A leucine on one of the target's loops, with binder side chains gathered around it, was the most distinctive residue of this site. The target was a ligand-binding SRPBCC domain-containing protein, and the binder a three-helix minibinder of 69 residues. All structures and binding effects described here were predicted by a model, and experiments might show otherwise.

Target sequence: MKVYKIETVQHVNATVEECWDFFSSPKNLQTITLDNMSFEIQDFDNKRMYPGQIISYTLKPLLGIKINWMTIITVSKENQYFVDEQRFGPYALWHHKHFFEPTATGTKMIDVVHYALPLGYLGRIMNSLIVKNKLKTIFDYRYNKIEELFNSKA

Starting binder: EEEIEEIFEEVMEEYEEERDEDENFEEDFFDDAMRFAQLIILFGDEGDEDFRLLARLLAPLVARFAQNQ

Backbone model:
């Protein structure tokens, strides 16, 4: 199984506690997801993030077809890092680590995603033709949105 | 068409290499085909030639697998 890696680094003008409070909330994740993906939370227990928590949501891409996704929070250490994984969804693997490191001026956020696609060789073709570039677009949007939320001057 | 056969052979070879004692090989393949279709829908763009290529490759691959069962 071929595993791909996405790694991003972003500095924000906010404390680690402020970053944790924002990024540990599924509702806030909606604000940084591409609007045309129609990211909608379907179910979760409205609790603060904890290991073992299940979050169900949908993505509504073009054509109005909904894709169901179930996330499990596998690891959570408050104000330091957490890990979410696909428990049910379209990837063969989706594993997303979120790290928060304090700096002199704010917080250094590091995101590491490991993913794999189904159907082996055909999945690798899909990655090179579409998925790699689409994921780059998704994470670039996320980066710019976070810049607007935390680093822009009003 | 000849690319479809080559793709099929590579996919099946990888499934055999990665399987050890998997009694559910057929179900795993069809589950993965459904996941692949969901990814096409998730990232699809009707005007994208790559989207149409992937969609047109999936159906013959599934049919070939079903014939070999």
């Amino acid at each position: 199984m071929k595993v791909y890696k996405i790694e991003t680094v972003q500095h924000v003008n906010a404390t680690v506690e402020e970053c944790w409070d924002f990024f540990s909330s599924p509702k806030n994740l909606q604000t940084i997801t591409l609007d045309n993906m129609s990211f909608e939370i379907q179910d979760f227990d409205n609790k603060r993030m904890y290991p073992g928590q299940i979050i169900s949501y949908t993505l509504k891409p073009l054509l109005g077809i909904k894709i169901n996704w179930m996330t499990i929070i596998t690891v959570s250490k408050e104000n330091q890092y957490f890990v979410d994984e696909q428990r049910f969804g379209p990837y063969a693997l989706w594993h997303h680590k979120h790290f928060f490191e304090p700096t002199a001026t704010g917080t250094k956020m590091i995101d590491v995603v490991h993913y794999a696609l189904p159907l082996g060789y055909l999945g690798r073709i899909m990655n090179s033709l579409i998925v790699k570039n689409k994921l780059k677009t998704i994470f670039d949007y996320r980066y710019n949105k976070i810049e607007e939320l935390f680093n822009s001057k009003a | 068409e000849e690319e479809i056969e080559e793709i099929f052979e590579e996919v099946m070879e990888e499934y055999e290499e990665e399987r050890d004692e998997d009694e559910n090989f057929e179900e795993d393949f069809f589950d993965d085909a459904m996941r692949f279709a969901q990814l096409i829908i998730l990232f699809g763009d009707e005007g994208d030639e790559d989207f149409r290529l992937l969609a047109r490759l999936l159906a013959p691959l599934v049919a070939r697998f079903a014939q070999n069962q």

That leucine, Leu119, lay just before a target helix bearing Tyr121, Leu122, Met126, Leu129 and Ile130. The binder's first helix met the start of this helix, and its third lay along it. Its second helix crossed the loop and reached toward the target's Pro90, Tyr91 and neighbouring strands.

## Candidate 1: positions 39 and 58

The binder received glutamine in place of both Leu39 and Leu58. Leu39, in the second helix, had rested against the target's Pro90, Tyr91, Pro118 and Met126, while Leu58, in the third, only grazed Leu119. The candidate came out far behind the starting design in the prediction and could not be placed reliably on the target. A polar amide probably suited the nonpolar surroundings of position 39 poorly, though either substitution could have contributed.

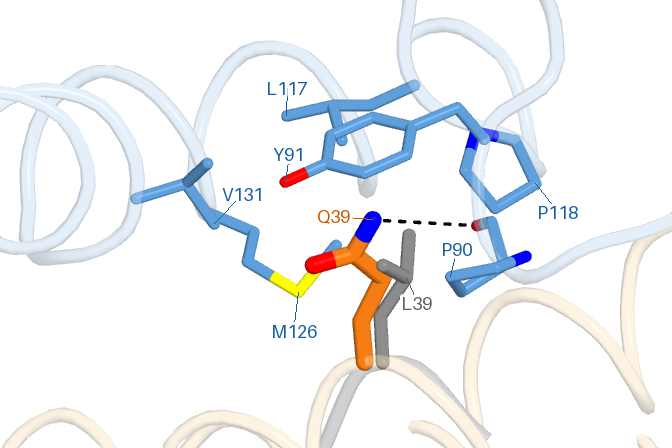
Glutamine (orange) in place of binder Leu39 (gray), with target residues in blue, including Pro90, Tyr91, Pro118 and Met126. Each close-up shows one of several predicted models, with close polar atoms joined by dashes; the description keeps to bonds found in a majority of the models.

## Candidate 2: positions 40 and 53

This candidate had leucine in place of Ile40 and phenylalanine in place of Leu53. The old residues had only brushed the target, at Met126 and Leu129 respectively. The modelled interaction became much stronger, and this was now the best design so far.

Leu40 settled against Met126, while Phe53 remained marginal. The binder's Ala33 also reached the target's Leu119, although some contacts elsewhere were lost. Leucine branches farther from the backbone than isoleucine and favors helices, so it may have fitted the flexible methionine better. Neither substitution was tested alone.

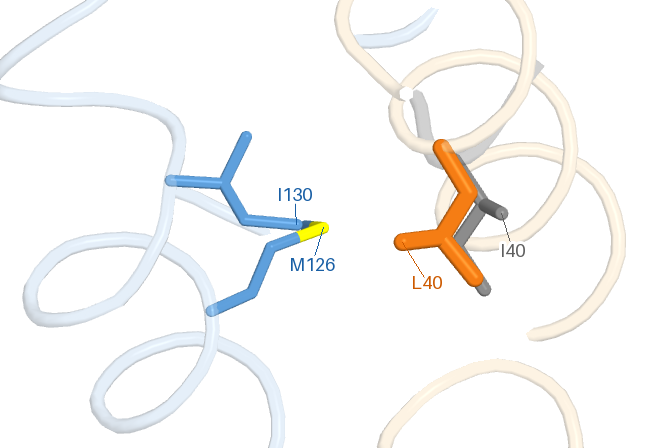
Leucine in place of binder Ile40, beside target Met126 and Ile130.

## Candidate 3: positions 10 and 43

Next came isoleucine in place of Glu10, which had lain against the target's Tyr121, and tyrosine in place of Phe43, which had touched the target's Met37, Tyr91, Val131, Lys134, Leu135 and Ile138. The prediction put this pair behind the best design so far. Ile10 still touched Tyr121, and Tyr43 gained a hydrogen bond to Tyr91 while losing Leu135. Burying a hydroxyl or giving up the glutamate may have cost more than the new bond returned.

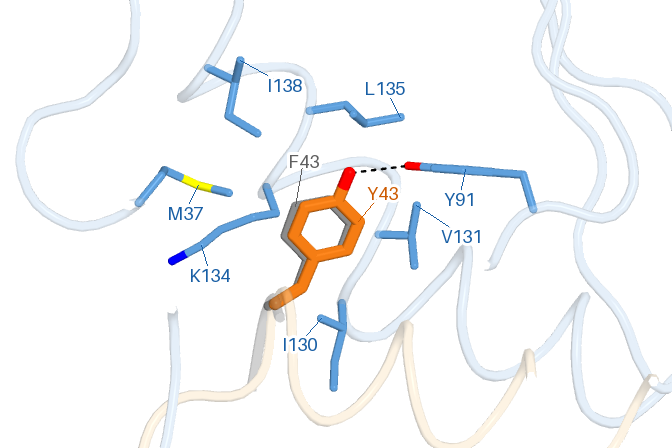
Tyrosine in place of binder Phe43, among target residues including Met37, Tyr91, Lys134 and Ile138.

## Candidate 4: positions 26 and 67

Valine in place of Glu26 was combined with lysine in place of Gln67, in the binder's second and third helices. Neither old residue had a lasting contact with the target. The candidate came out ahead in the prediction and became the best design so far, carrying both substitutions forward.

The new residues also stayed clear of the target, and the binder's Phe43 lost its contact with the target's Met37, so contacts did not explain the gain. Both substitutions reduced the net negative charge of a very acidic binder, which may have helped.

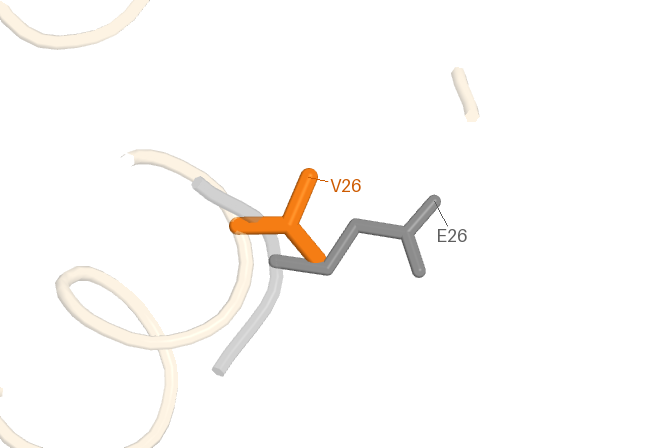
Valine in place of binder Glu26, with no target residue near enough to be shown.

## Candidate 5: positions 7 and 39

The substitutions were tyrosine in place of Ile7, which had nestled against the target's Tyr121, Leu122 and Ile125, and phenylalanine in place of Leu39, beside the target's Pro90, Tyr91, Pro118 and Met126. The modelled interaction weakened sharply, and no dependable binding arrangement emerged. Either ring may have been too bulky. Together with the earlier glutamine, this suggested that position 39 needed the right shape as well as nonpolar character.

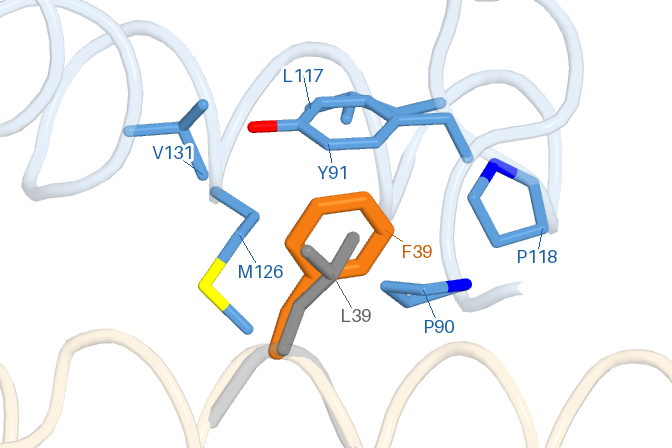
Phenylalanine in place of binder Leu39, near target Pro90, Tyr91, Pro118 and Met126.

## Candidate 6: positions 15 and 50

Here the binder took phenylalanine in place of Tyr15 and glutamate in place of Asp50. Tyr15 had touched the target's Leu119 and hydrogen-bonded to its backbone, and Asp50 had lain against the target's Leu129 and Ile130. In the prediction, the candidate fell far behind.

Both new side chains kept their neighbours, but the hydrogen bond vanished and the binder's Ile7 lost its hold on the target helix. The tyrosine hydroxyl may have helped position the whole first helix.

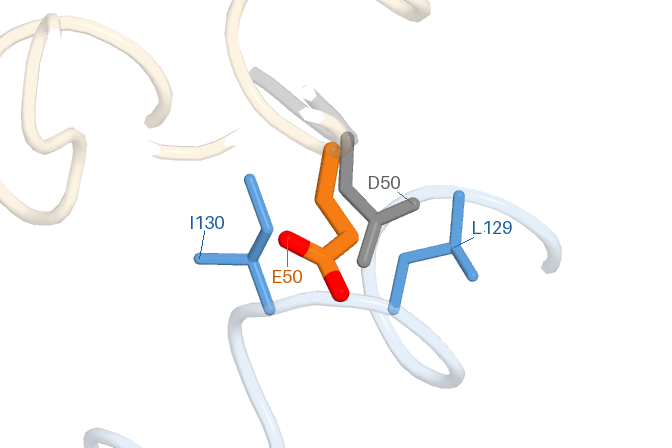
Glutamate in place of binder Asp50, next to target Leu129 and Ile130.

## Candidate 7: positions 7 and 61

Methionine went in place of Ile7, at the target's Tyr121, Leu122 and Ile125, and isoleucine in place of Leu61, which had skimmed the target's Leu119 and Leu122. A much weaker modelled interaction resulted. Met7 missed Leu122, Ile61 no longer reached Leu119, and the binder's Tyr15 and Ala33 both came away from Leu119. Even these conservative substitutions apparently disturbed the fit around the loop.

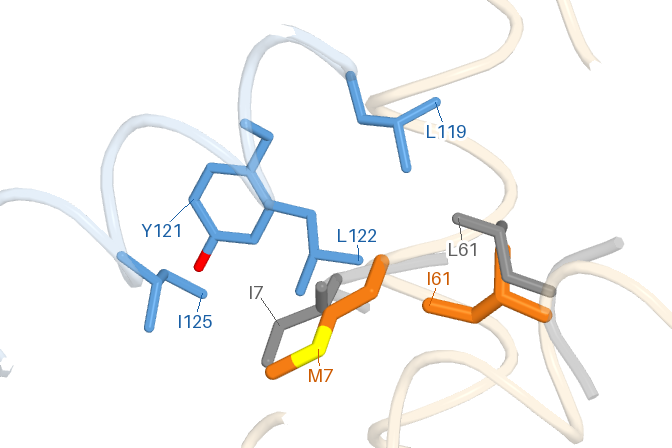
Methionine in place of binder Ile7 and isoleucine in place of Leu61, with target Leu119, Tyr121, Leu122 and Ile125.

## Candidate 8: positions 51 and 61

The third helix received leucine in place of Phe51 and alanine in place of Leu61. Phe51 had made only glancing contact with the target's Ile130, as had Leu61 with Leu119 and Leu122. This candidate finished far behind in the prediction.

Leu51 still brushed Ile130, Ala61 lost touch with the target, and Tyr15 lost its hydrogen bond to the target loop. The larger original side chains may have supported the binder's own core, keeping its helices in register.

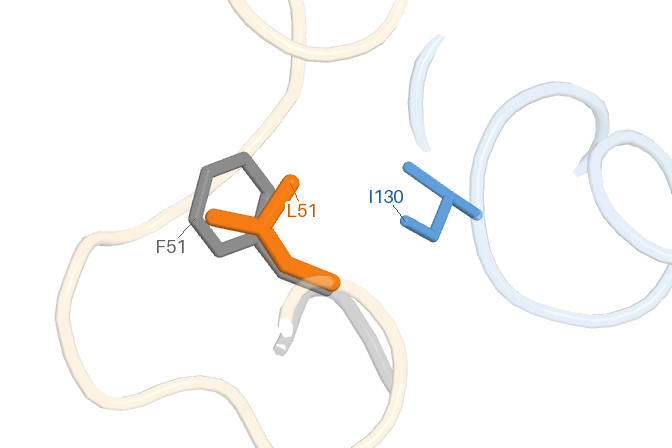
Leucine in place of binder Phe51, near target Ile130.

## Candidate 9: positions 35 and 54

This pair was methionine in place of Arg35 and histidine in place of Leu54. Arg35 had hydrogen-bonded to the backbone of the target's Gly89 and leaned on Pro90 and Pro118, while Leu54 had covered the target's Met126, Leu129 and Ile130. The modelled interaction was far weaker, with the binder's placement left uncertain. Methionine could not supply arginine's hydrogen bond, and histidine brought a polar ring to a greasy patch, so either could have been responsible.

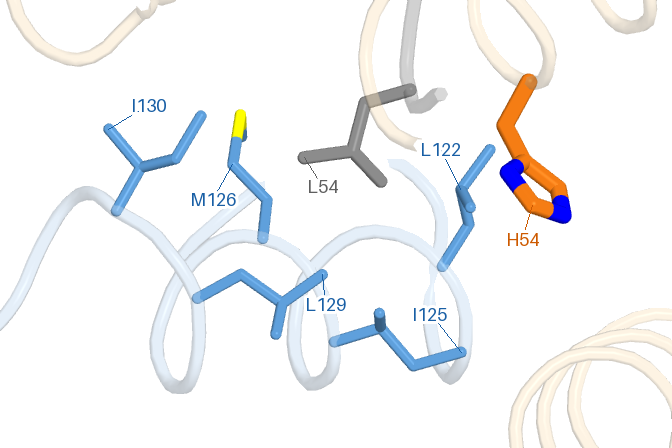
Histidine in place of binder Leu54, overlaid on the earlier design's pose, near target Met126, Leu129 and Ile130.

## Candidate 10: positions 7 and 15

Methionine in place of Ile7 returned, now with aspartate in place of Tyr15. The old residues had held the start of the target helix and Leu119, respectively. The prediction left this candidate far behind. Neither new residue kept a stable contact, and the binder's Glu10, Val11 and Glu14 lost contacts too. A short, charged aspartate was probably a poor partner for leucine, and the first helix appeared to pull away.

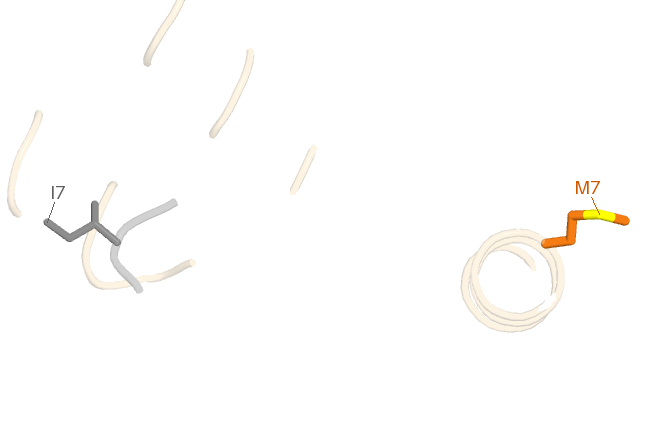
Methionine in place of binder Ile7, with the old binder overlaid on the new pose and no target residue close enough to draw.

## Candidate 11: positions 35 and 61

Tyrosine was introduced in place of both Arg35, which had engaged the target's Gly89, Pro90 and Pro118, and Leu61, at the fringe of the target's Leu119 and Leu122. The modelled interaction became much weaker, and the binder found no convincing position. A rigid ring may have been unable to mimic arginine's flexible reach, or may have crowded position 61.

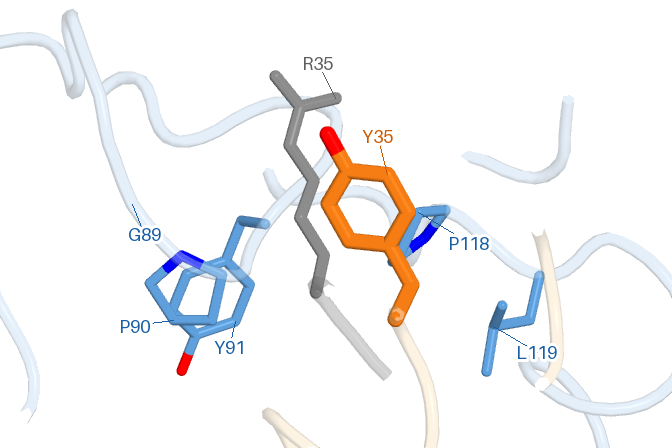
Tyrosine in place of binder Arg35, near target Gly89, Pro90 and Pro118.

## Candidate 12: positions 43 and 50

This candidate carried glutamine in place of Phe43, which had touched the target's Val131, Lys134 and Ile138, and glutamate in place of Asp50, beside the target's Leu129 and Ile130. The modelled interaction was essentially unchanged, and the best design so far was retained.

Gln43 lost Ile138 but hydrogen-bonded to the target's Tyr91, perhaps an even trade, and Glu50 kept the old contacts. The apparent tolerance of Glu50 pointed to the removal of Tyr15's hydroxyl as the likelier problem in candidate 6.

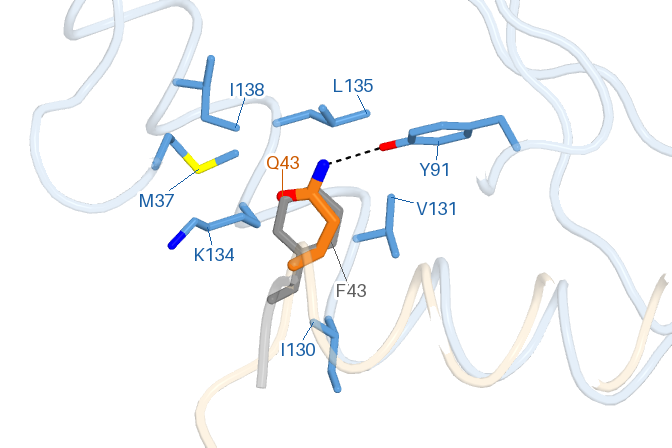
Glutamine in place of binder Phe43, among target residues including Tyr91, Val131, Lys134 and Ile138.

## Candidate 13: positions 42 and 54

Phenylalanine in place of Leu42 accompanied glutamine in place of Leu54. Leu42 had sat against the target's Met37 and Leu59, and Leu54 against Met126, Leu129 and Ile130. The candidate trailed far behind in the prediction, without a trustworthy docked structure. A polar residue at position 54 had again coincided with a large loss, though crowding by Phe42 was also plausible.

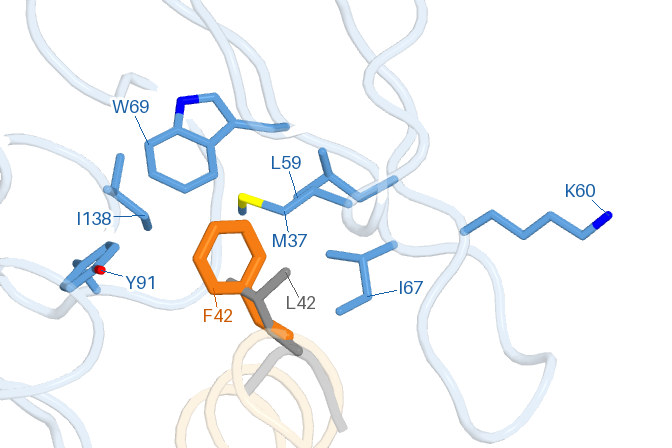
Phenylalanine in place of binder Leu42, near target Met37, Leu59, Ile67 and Trp69.

## Candidate 14: positions 10 and 29

The binder was given lysine in place of Glu10, beside the target's Tyr121, and valine in place of Phe29, which had pressed on the target's Leu119. The modelled interaction got weaker. Lys10 still touched Tyr121, but Val29 scarcely reached Leu119, and the binder's Ala33 lost it. Reduced cover of the loop was one likely cause; a positive charge near the target's Arg124 was another.

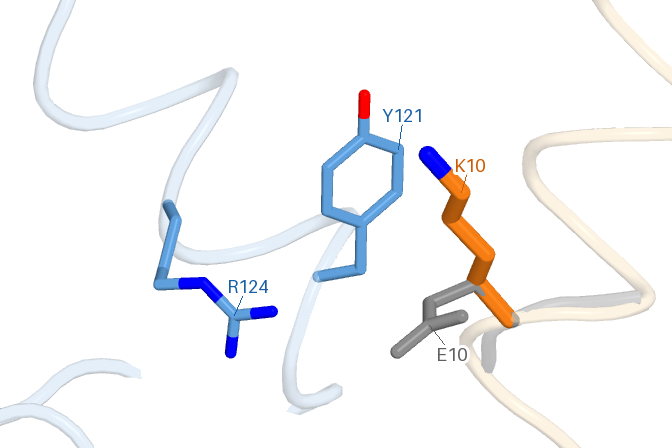
Lysine in place of binder Glu10, near target Tyr121 and Arg124.

## Candidate 15: positions 43 and 57

Leucine stood in place of Phe43, at the target's Val131, Lys134 and Ile138, and glutamate in place of Leu57, which had lightly touched the target's Leu122. This design came out far behind in the prediction.

Leu43 lost Ile138, Glu57 still grazed Leu122, and Tyr15's hydrogen bond to the target loop disappeared. Since the candidate with Gln43 had lost Ile138 without penalty, a charge beside the nonpolar Leu122 seemed the likelier cause.

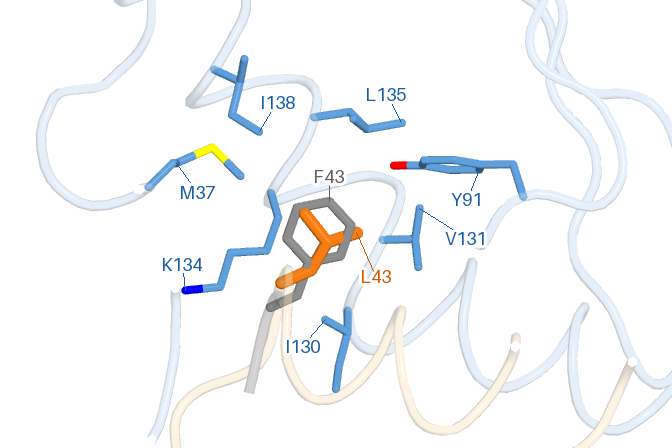
Leucine in place of binder Phe43, with target residues including Val131, Lys134 and Ile138.

## Candidate 16: positions 7 and 29

The substitutions were aspartate in place of Ile7, at the target's Tyr121, Leu122 and Ile125, and isoleucine in place of Phe29, at the target's Leu119. The modelled interaction weakened greatly. Asp7 made no lasting contact, Ile29 only skimmed Leu119, and the binder's Glu14 lost its hydrogen bond to the backbone of Tyr121. A carboxylate facing a nonpolar patch probably loosened the first helix, and the smaller residue at position 29 may have added to the loss.

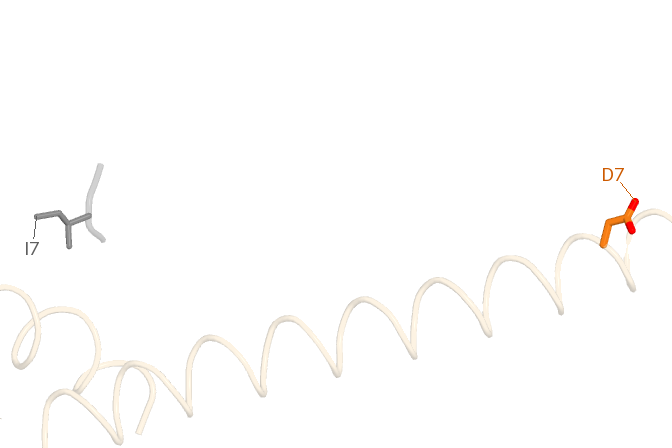
Aspartate in place of binder Ile7, with the old binder superimposed on the new pose and no target residue within drawing range.

Candidate 4 was the best design overall. With Val26, Leu40, Phe53 and Lys67, it came out far ahead of the starting design in the prediction, and its interface was modelled with confidence.

Final binder: EEEIEEIFEEVMEEYEEERDEDENFVEDFFDDAMRFAQLLILFGDEGDEDFRFLARLLAPLVARFAKNQ

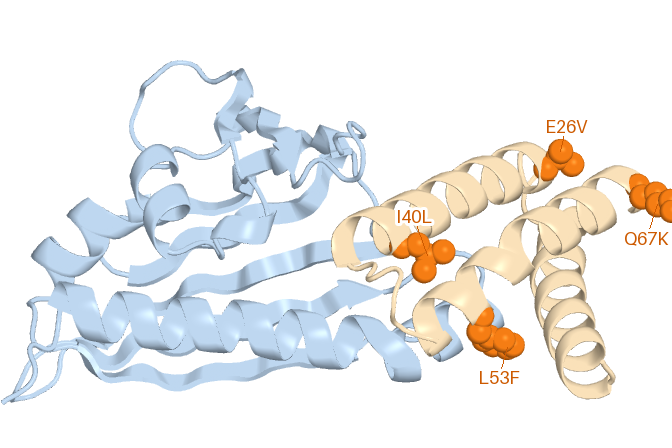
The final complex, with the target in pale blue, the binder in pale orange and side chains that differ from the start as orange spheres.

Because substitutions came in pairs, the lessons for single positions remained inferences. The predictions favored enclosing the target's Leu119 with the binder's Tyr15, Phe29 and Phe36, and covering the adjoining helix with aliphatic side chains: Ile7 at Tyr121, Leu122 and Ile125, and Leu39, Leu40 and Leu54 around Met126. The binder's Leu42 extended this nonpolar surface to the target's Met37 and Leu59.

The favored design also had polar groups that reached the target's backbone, from Tyr15 to Leu119, Arg35 to Gly89 and Glu14 to Tyr121, with Glu14 forming a salt bridge to the target's Arg124 as well. Binder positions 43 and 50 appeared to allow some variation. The predictions argued against polar or charged residues at binder positions 7, 39, 54 and 57, aromatic rings at 7, 39 and 42, smaller residues at 29, and replacement of Glu10, Tyr15, Arg35 or even the lightly contacting Leu61.